Side-chain choices for a minibinder against GrpE

The target is the protein GrpE from Desulfovibrionaceae: MVPEEKLPDAETAPETPAEETPATPEDTIERLRAEIAAEADKRLRALAETENLKKRLIKEKEDFQKYATESLVSELIPVLDHLDLALAHGRGNEACKDFVVGVDMTRKAFIDILARHGVTEFGAVGEAFDPETHEAIGVASVAGLAEDAVAQVVQRGYLLRGRLLRPAKVMVNKAQ

The starting binder has 66 residues: GFLFKKEVEVFLDFFLRANKGSPAEIVRSLLRQLMGDMVRALRNVGASPERIRELRRLFERAIRSV

Co-folded model of the target and the binder:
């Protein structure tokens, strides 16, 4: 029994374009035009893919830079807390009055620096309680404030370019 | 990064002017506490030892000027 091995000689001797109608200059030109169009399309697709990758890489770089800045700013929030503690301990003490003024000015300067990087401070007595930005740690009863208003600010809250870094810790006003 | 260094320099210059009339030892004590806070912040975000040394140098210069 002869295997199915074929010796395809007929195809290698004559040129495929010699299929009864020999390749004419016009047939060759049409084939080359189609090849040029196909290569142009491949080139256009490759250029589009390159541009899409470039846009993605630029966005990833920008996102990384924002995240790195947010991390450092978040770690600097305790500086404001320590200045607030110093102010609280110094207020009402006549011997500390010049120091309290200096610390208050220092705090304002520091928050101004952070504000240039997009930090916003919030949390004030009399604000309406907002569970999206406030953390209630207790209740208090303060005459003249609305029900569910912030009665006391225990720790201030901060945003970075609209993103919540830390909620304000507050006491909420409740009527007796 | 490099903008943070410039912001620290601006802050320290303002700090020294704002506290000119305050007792020197109290001013130095506050500067040392703020330095410690900022060093910890830099370490927590993985800042290089070179950047931490630069921050300390800026603060130590301010402390000496008090």
């Amino acid at each position: 029994m002869v295997p199915e091995e074929k010796l395809p000689d007929a195809e290698t001797a004559p040129e495929t374009p010699a299929e009864e109608t020999p390749a004419t200059p016009e047939d060759t030109i049409e084939r080359l035009r189609a090849e040029i169009a196909a290569e142009a399309d491949k080139r256009l697709r490759a250029l589009a893919e390159t541009e899409n990758l470039k846009k993605r890489l630029i966005k990833e770089k920008e996102d990384f830079q924002k995240y790195a800045t947010e991390s450092l700013v978040s770690e600097l929030i305790p500086v404001l807390d320590h200045l607030d503690l110093a102010l609280a301990h110094g207020r009402g003490n006549e011997a500390c009055k010049d120091f309290v003024v200096g610390v208050d000015m220092t705090r304002k300067a520091f928050i101004d620096i952070l504000a240039r990087h997009g930090v916003t401070e919030f949390g004030a007595v009399g604000e309406a309680f907002d569970p999206e930005t406030h953390e209630a740690i207790g209740v208090a009863s303060v005459a003249g404030l609305a029900e569910d208003a912030v009665a006391q600010v225990v720790q201030r809250g901060y945003l970075l370019r609209g993103r919540l870094l830390r909620p304000a810790k507050v006491m909420v006003n409740k009527a007796q | 990064g490099f903008l943070f260094k410039k912001e620290v320099e601006v802050f320290l210059d303002f700090f020294l002017r704002a506290n000119k009339g305050s007792p020197a030892e109290i001013v130095r004590s506050l500067l040392r506490q703020l330095m410690g806070d900022m060093v910890r912040a830099l370490r927590n975000v993985g800042a290089s030892p070179e950047r931490i040394r630069e921050l300390r140098r800026l603060f130590e210069r301010a402390i000496r000027s008090v």

The site lies on GrpE's helices and is largely hydrophobic. The binder's first helix lies along target Gly102, Met105, Thr106, Ala109, Phe110 and Ile113. Its second covers target Leu72, Leu76, Val79, Leu83 and Phe99, and hydrogen-bonds to Glu75 and His82.

All structures and binding outcomes here are computed, with nothing measured in an experiment. Each step mutates the running best binder, initially the starting design.

Q: How do proline in place of Glu7, valine in place of Phe14 and isoleucine in place of Gln33 affect binding?

A: Unfavourably: predicted binding suffers. In the starting design, Glu7 rests on target Ile113, Phe14 covers Met105 and Ala109, and Gln33 grazes His82. The variant has no reliable placement, so its new contacts are unknown.

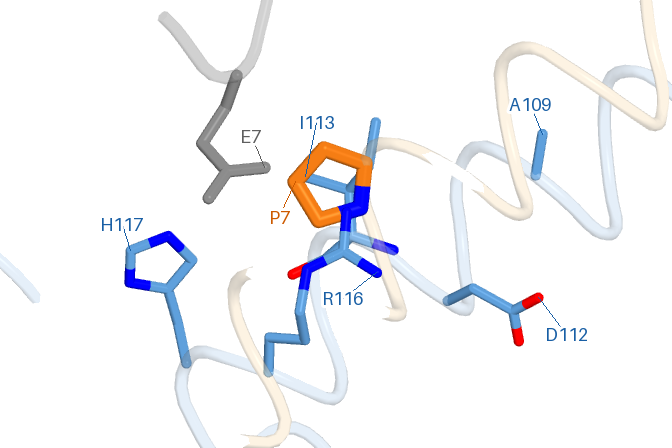
Proline (orange) in place of Glu7 (gray), overlaid on the earlier pose, with target Ile113, Arg116 and His117 (blue). Here and below, any dashes link polar atoms that lie close in one sampled model; the text goes by what most predictions agree on, which may be fewer bonds.

Q: Is a variant with phenylalanine in place of Leu30 and leucine in place of Val45 worth pursuing?

A: No, it is predicted to bind worse. On the second helix, Leu30 meets target Leu83 and Phe99, while Val45 meets Ser71 and Leu72. The larger replacements may crowd these spots, though no dependable structure confirms it.

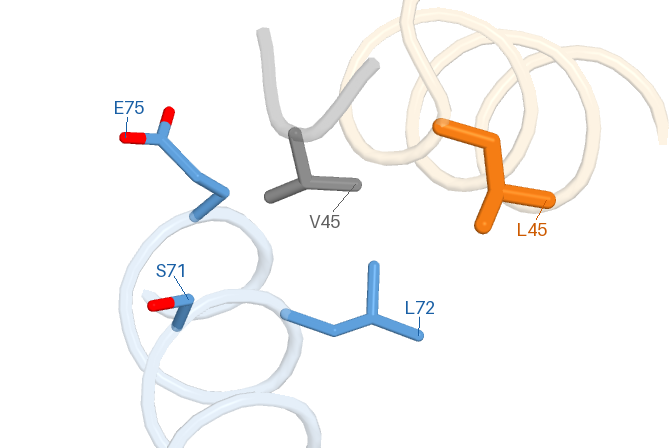
Leucine in place of Val45, overlaid on the earlier pose, near target Ser71 and Leu72.

Q: Should we expect proline in place of Glu7 and valine in place of Phe14 to change binding?

A: Yes, for the worse, in the prediction. The pair hurts even with Gln33 retained, and leaves the docking uncertain. Proline may distort the first helix, and valine may fall short of target Met105 and Ala109.

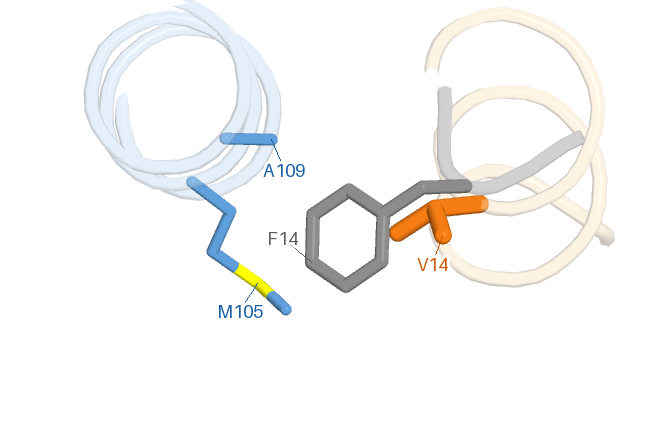
Valine in place of Phe14, overlaid on the earlier pose, near target Met105 and Ala109.

Q: Would tryptophan in place of Glu7 help or hurt?

A: It is predicted to hurt. Glu7 lies against target Ile113, which might seem to invite a hydrophobic ring, yet the variant finds no clear position. Perhaps this spot prefers a slender, flexible acid.

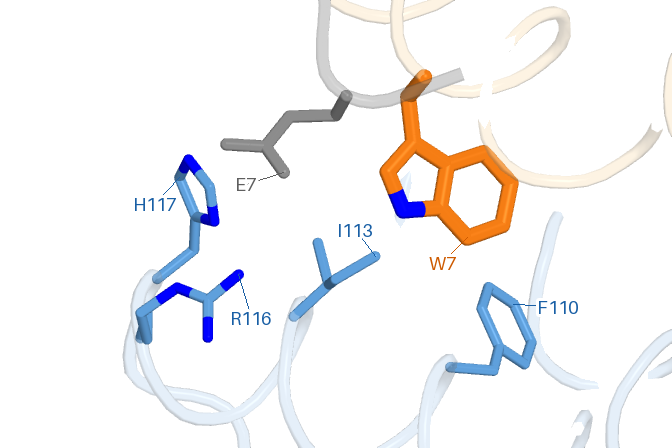
Tryptophan in place of Glu7, near target Ile113, Arg116 and His117.

Q: What is the effect of aspartate in place of Glu7, histidine in place of Ser22 and glutamate in place of Asp37?

A: Modelled binding suffers. Glu7 touches target Ile113, loop residue Ser22 brushes Asp98 and Phe99, and Asp37 sits against Val79 while hydrogen-bonding to His82. Both acids keep their charge, so reach may matter, but the pose is unresolved and histidine could also be responsible.

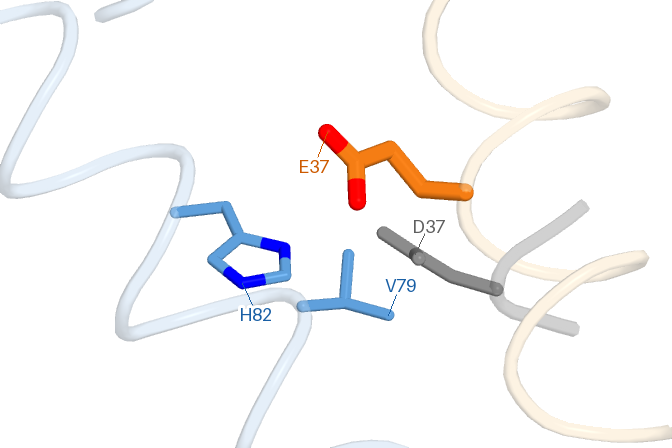
Glutamate in place of Asp37, near target Val79 and His82.

Q: Are leucine in place of Ile26 and tyrosine in place of Leu34 worth keeping?

A: No, predicted binding is weaker. These second-helix residues meet target Phe99 and Leu83, respectively. Altered branching or a bulky ring with a hydroxyl may suit those greasy partners poorly, though the new contacts cannot be established.

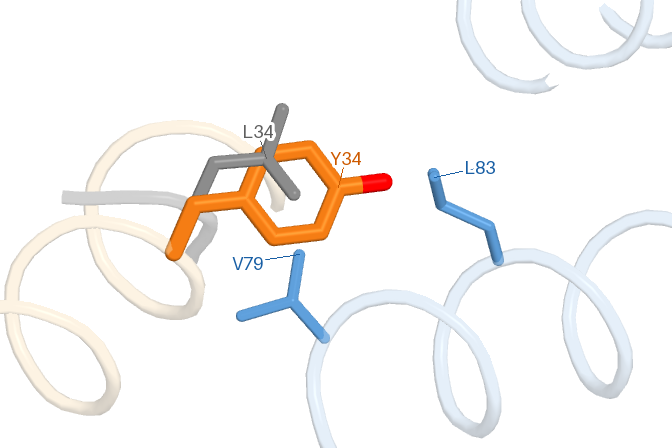
Tyrosine in place of Leu34, near target Val79 and Leu83.

Q: Do valine in place of Ala18 and leucine in place of Val45 leave binding intact?

A: No, computed binding worsens. Ala18 skims target Gly102 and Met105, and Val45 sits on Ser71 and Leu72. Both variants carrying Leu45 lack a convincing pose, which casts suspicion on it without isolating it.

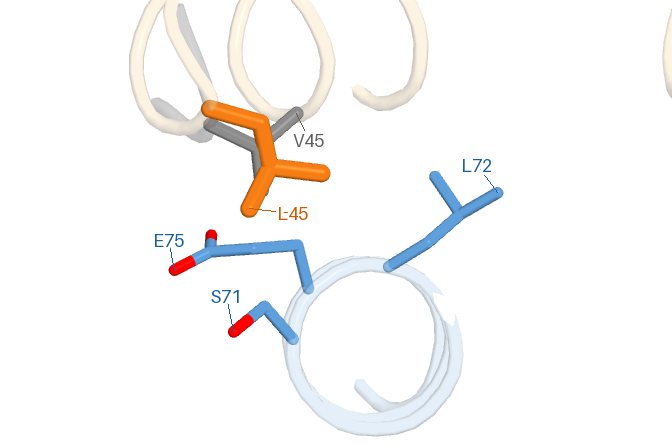
Leucine in place of Val45, near target Ser71, Leu72 and Glu75.

Q: Would phenylalanine in place of Met38 and threonine in place of Arg56 help or hurt?

A: They help greatly in the prediction, and both enter the running best. Met38 reaches target Phe110, whereas Phe38 also reaches Leu76 and Val79, plausibly filling a hydrophobic hollow. Binder Ala18 now settles on target Gly102. Position 56, on the third helix, has no lasting target contact either way, and this step cannot divide the credit.

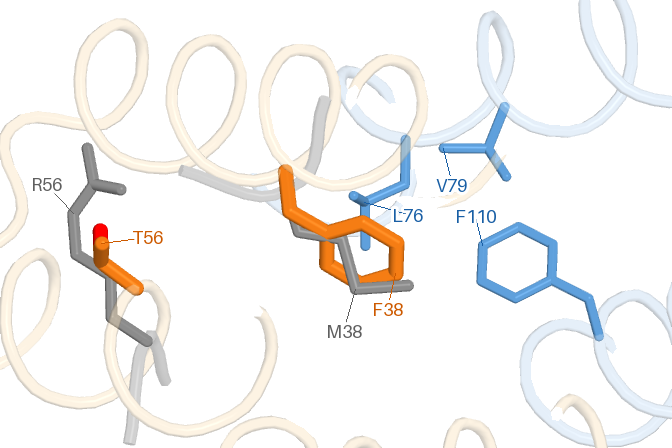
Phenylalanine in place of Met38 and threonine in place of Arg56, with target Leu76, Val79 and Phe110.

Q: How does binding respond to serine in place of Asn19, valine in place of Ile26 and alanine in place of Leu34?

A: It is predicted to suffer badly. Asn19 touches target Gly102 and hydrogen-bonds to Thr106, while Ile26 and Leu34 cover Phe99 and Leu83. Every replacement is smaller, so lost packing may explain why no clear complex emerges.

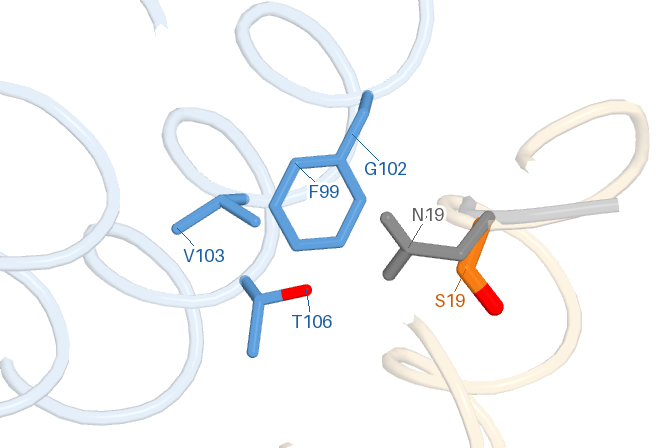
Serine in place of Asn19, overlaid on the earlier pose, near target Gly102 and Thr106.

Q: Is glutamate in place of Val10 worth pursuing?

A: Yes, it is predicted to bind far better and is carried forward. Val10, on the first helix, makes no consistent target contact. Glu10 lies against target Ile113 and forms a salt bridge with Arg116, apparently supplying both reach and complementary charge.

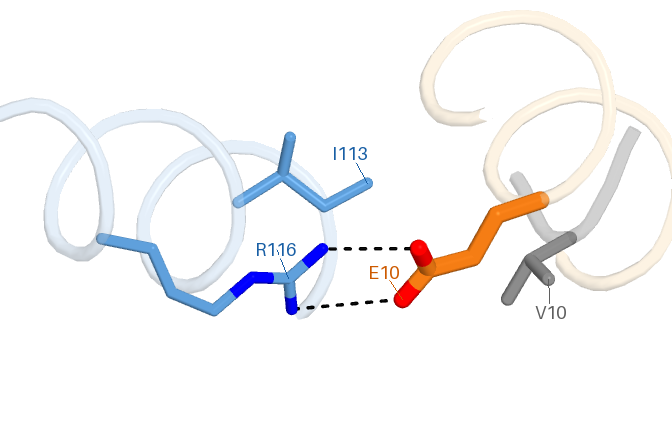
Glutamate in place of Val10, near target Ile113 and Arg116.

Q: Should we expect methionine in place of Phe4 to change binding?

A: Yes, predicted binding declines. Loop residue Phe4 nestles among target Thr69, Leu72, Val73, Leu76 and His117, while Met4 holds none steadily, suggesting the broad ring fits better. Binder Phe2 picks up target Leu76 and Leu114, but Glu7 and Glu10 lose their packing against target Ile113, as does Asp37 against His82.

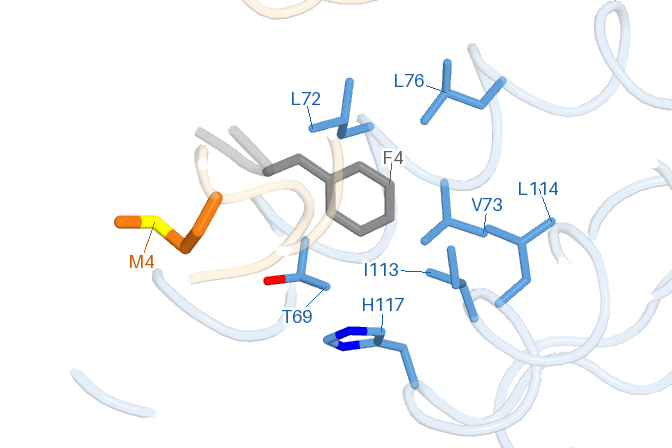
Methionine in place of Phe4, near target Leu72, Val73, Leu76 and His117.

Q: Would arginine in place of Thr56 help or hurt?

A: This reversal hurts modelled binding, so threonine stays and appears to contribute in its own right. Neither residue consistently touches the target, and the contacts do not explain the difference.

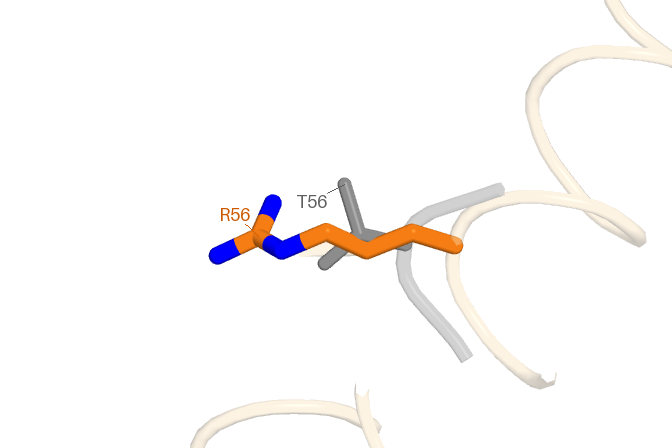
Arginine in place of Thr56, with no target residue close enough to draw.

Q: What does isoleucine in place of Gln33 do by itself?

A: Predicted binding suffers greatly. Gln33 only grazes target His82, yet the variant cannot be placed reliably. So faint a contact does not account for so large a loss.

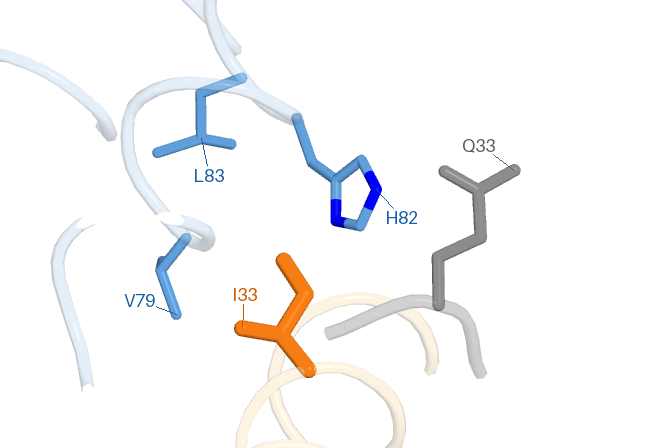
Isoleucine in place of Gln33, overlaid on the earlier pose, near target Val79, His82 and Leu83.

Q: Are glutamine in place of Glu10, tyrosine in place of Phe15 and glutamate in place of Asp37 worth pursuing?

A: No, expected binding is far worse. Neutral glutamine cannot keep the salt bridge to target Arg116, tyrosine adds a hydroxyl to the ring meeting Thr106, and glutamate lengthens the acid paired with His82. With the docking uncertain, any could contribute.

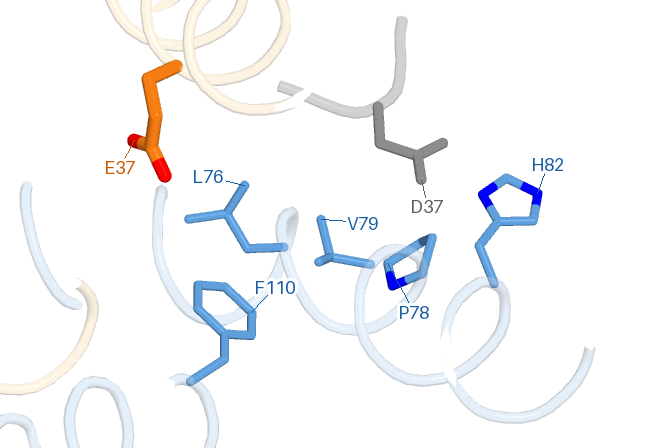
Glutamate in place of Asp37, overlaid on the earlier pose, near target Pro78, Val79 and His82.

Q: Will arginine in place of Glu7 and methionine in place of Leu30 leave binding intact?

A: No, predicted binding falls sharply. In the running best, Glu7 touches target Ile113 and hydrogen-bonds to His117, while Leu30 meets Phe99. Arginine may be repelled by target Arg116, and methionine may pack less snugly, but there is no trustworthy pose to check.

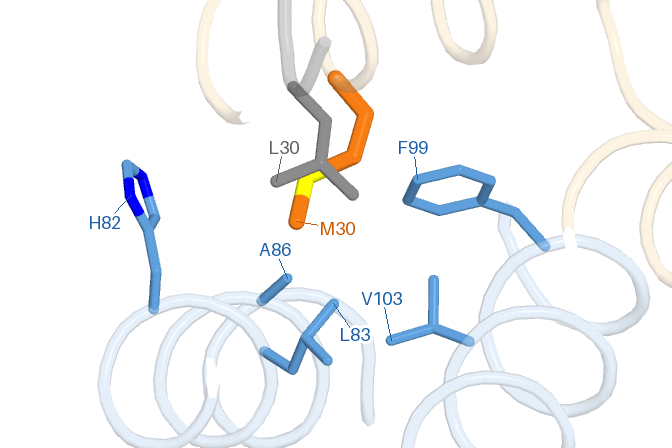
Methionine in place of Leu30, near target Leu83, Ala86 and Phe99.

Q: Would arginine in place of Phe15 help or hurt?

A: It hurts severely in the prediction. Phe15 presses on target Thr106 from the first helix, and the variant finds no settled position. Burying a charge where the ring sits is probably costly.

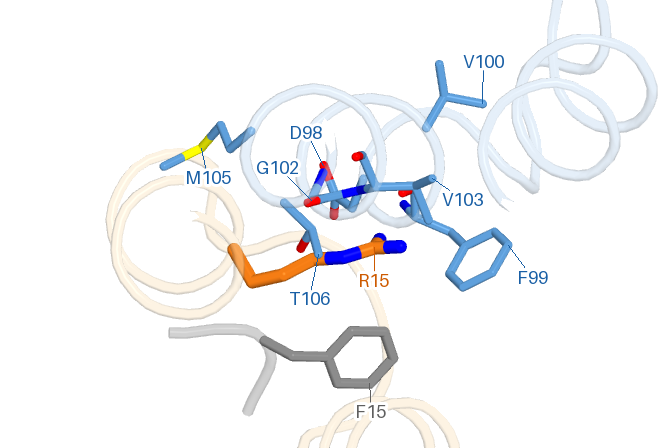
Arginine in place of Phe15, overlaid on the earlier pose, near target Phe99, Val103 and Thr106.

Q: How do leucine in place of Asn19, isoleucine in place of Gln33 and aspartate in place of Arg51 affect binding?

A: Favourably: predicted binding improves, and all three join the running best. Leu19 gives up the hydrogen bond to target Thr106, keeps Gly102 and gains the hydrophobic Phe99 and Val103. Ile33 now rests against target His82, while position 51, on the third helix, stays without a steady contact. Since Ile33 alone does much harm, its effect seems to depend on its companions, and no single mutation earns the credit.

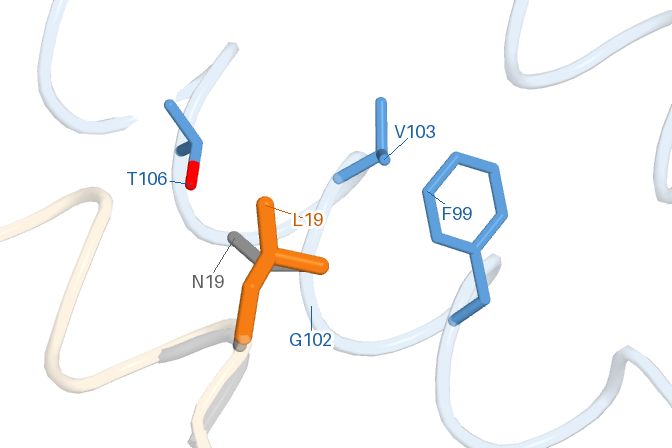
Leucine in place of Asn19, near target Phe99, Gly102, Val103 and Thr106.

Q: Is a variant with methionine in place of Phe4 and tyrosine in place of Asp37 worth pursuing?

A: No, it is predicted to bind far worse. Met4 keeps target Leu72, Val73 and His117 but trades Leu76 for Thr69. Tyr37 still touches target Pro78, Val79 and His82 but lacks the His82 hydrogen bond, and binder Leu34 loses target Val79. Similar neighbours apparently do not ensure an equally good fit.

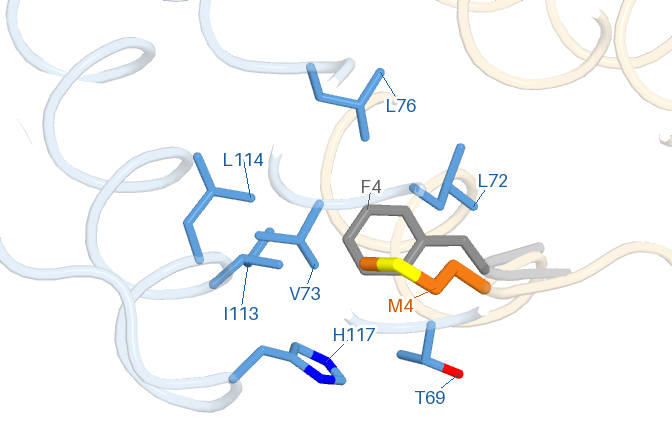
Methionine in place of Phe4, near target Thr69, Leu72, Val73 and His117.

The best design overall carries Glu10, Leu19, Ile33, Phe38, Asp51 and Thr56. Its interface is modelled with confidence, and its predicted binding is far better than the starting design's.

Its sequence is: GFLFKKEVEEFLDFFLRALKGSPAEIVRSLLRILMGDFVRALRNVGASPEDIRELTRLFERAIRSV

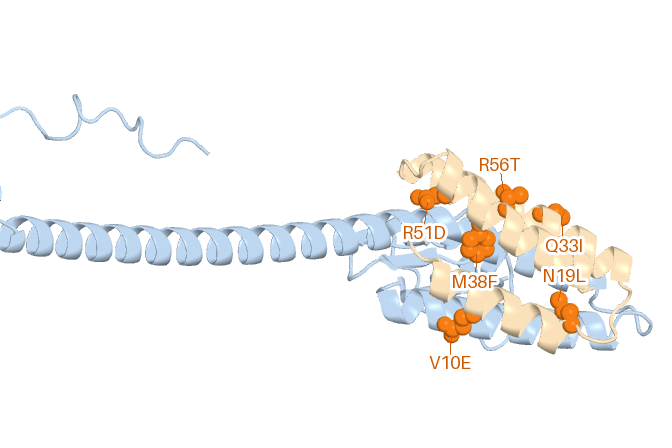
The whole final complex, with the target pale blue, the binder pale orange and side chains differing from the start as orange spheres.

For this target, the predictions favour an aromatic core on the binder: Phe4 against target Leu72, Val73 and Leu76, Phe38 against Leu76, Val79 and Phe110, and Phe11, Phe14 and Phe15 around Thr106. Aliphatic side chains extend it, with binder Leu19, Ile26 and Leu30 around target Phe99, Leu34 on Leu83, and Val45 on Leu72.

They also favour well-placed acids: binder Glu7 for target His117, Glu10 for Arg116, and Asp37 for His82. Away from the interface, threonine is preferred to arginine at position 56.

The predictions argue against methionine at 4, tryptophan at 7, arginine at 15 and isoleucine at 33 on its own. More tentatively, because the evidence comes from combined mutations, they discourage resizing the side chains at 14, 30, 34 and 45, or replacing Ile26 or Asp37.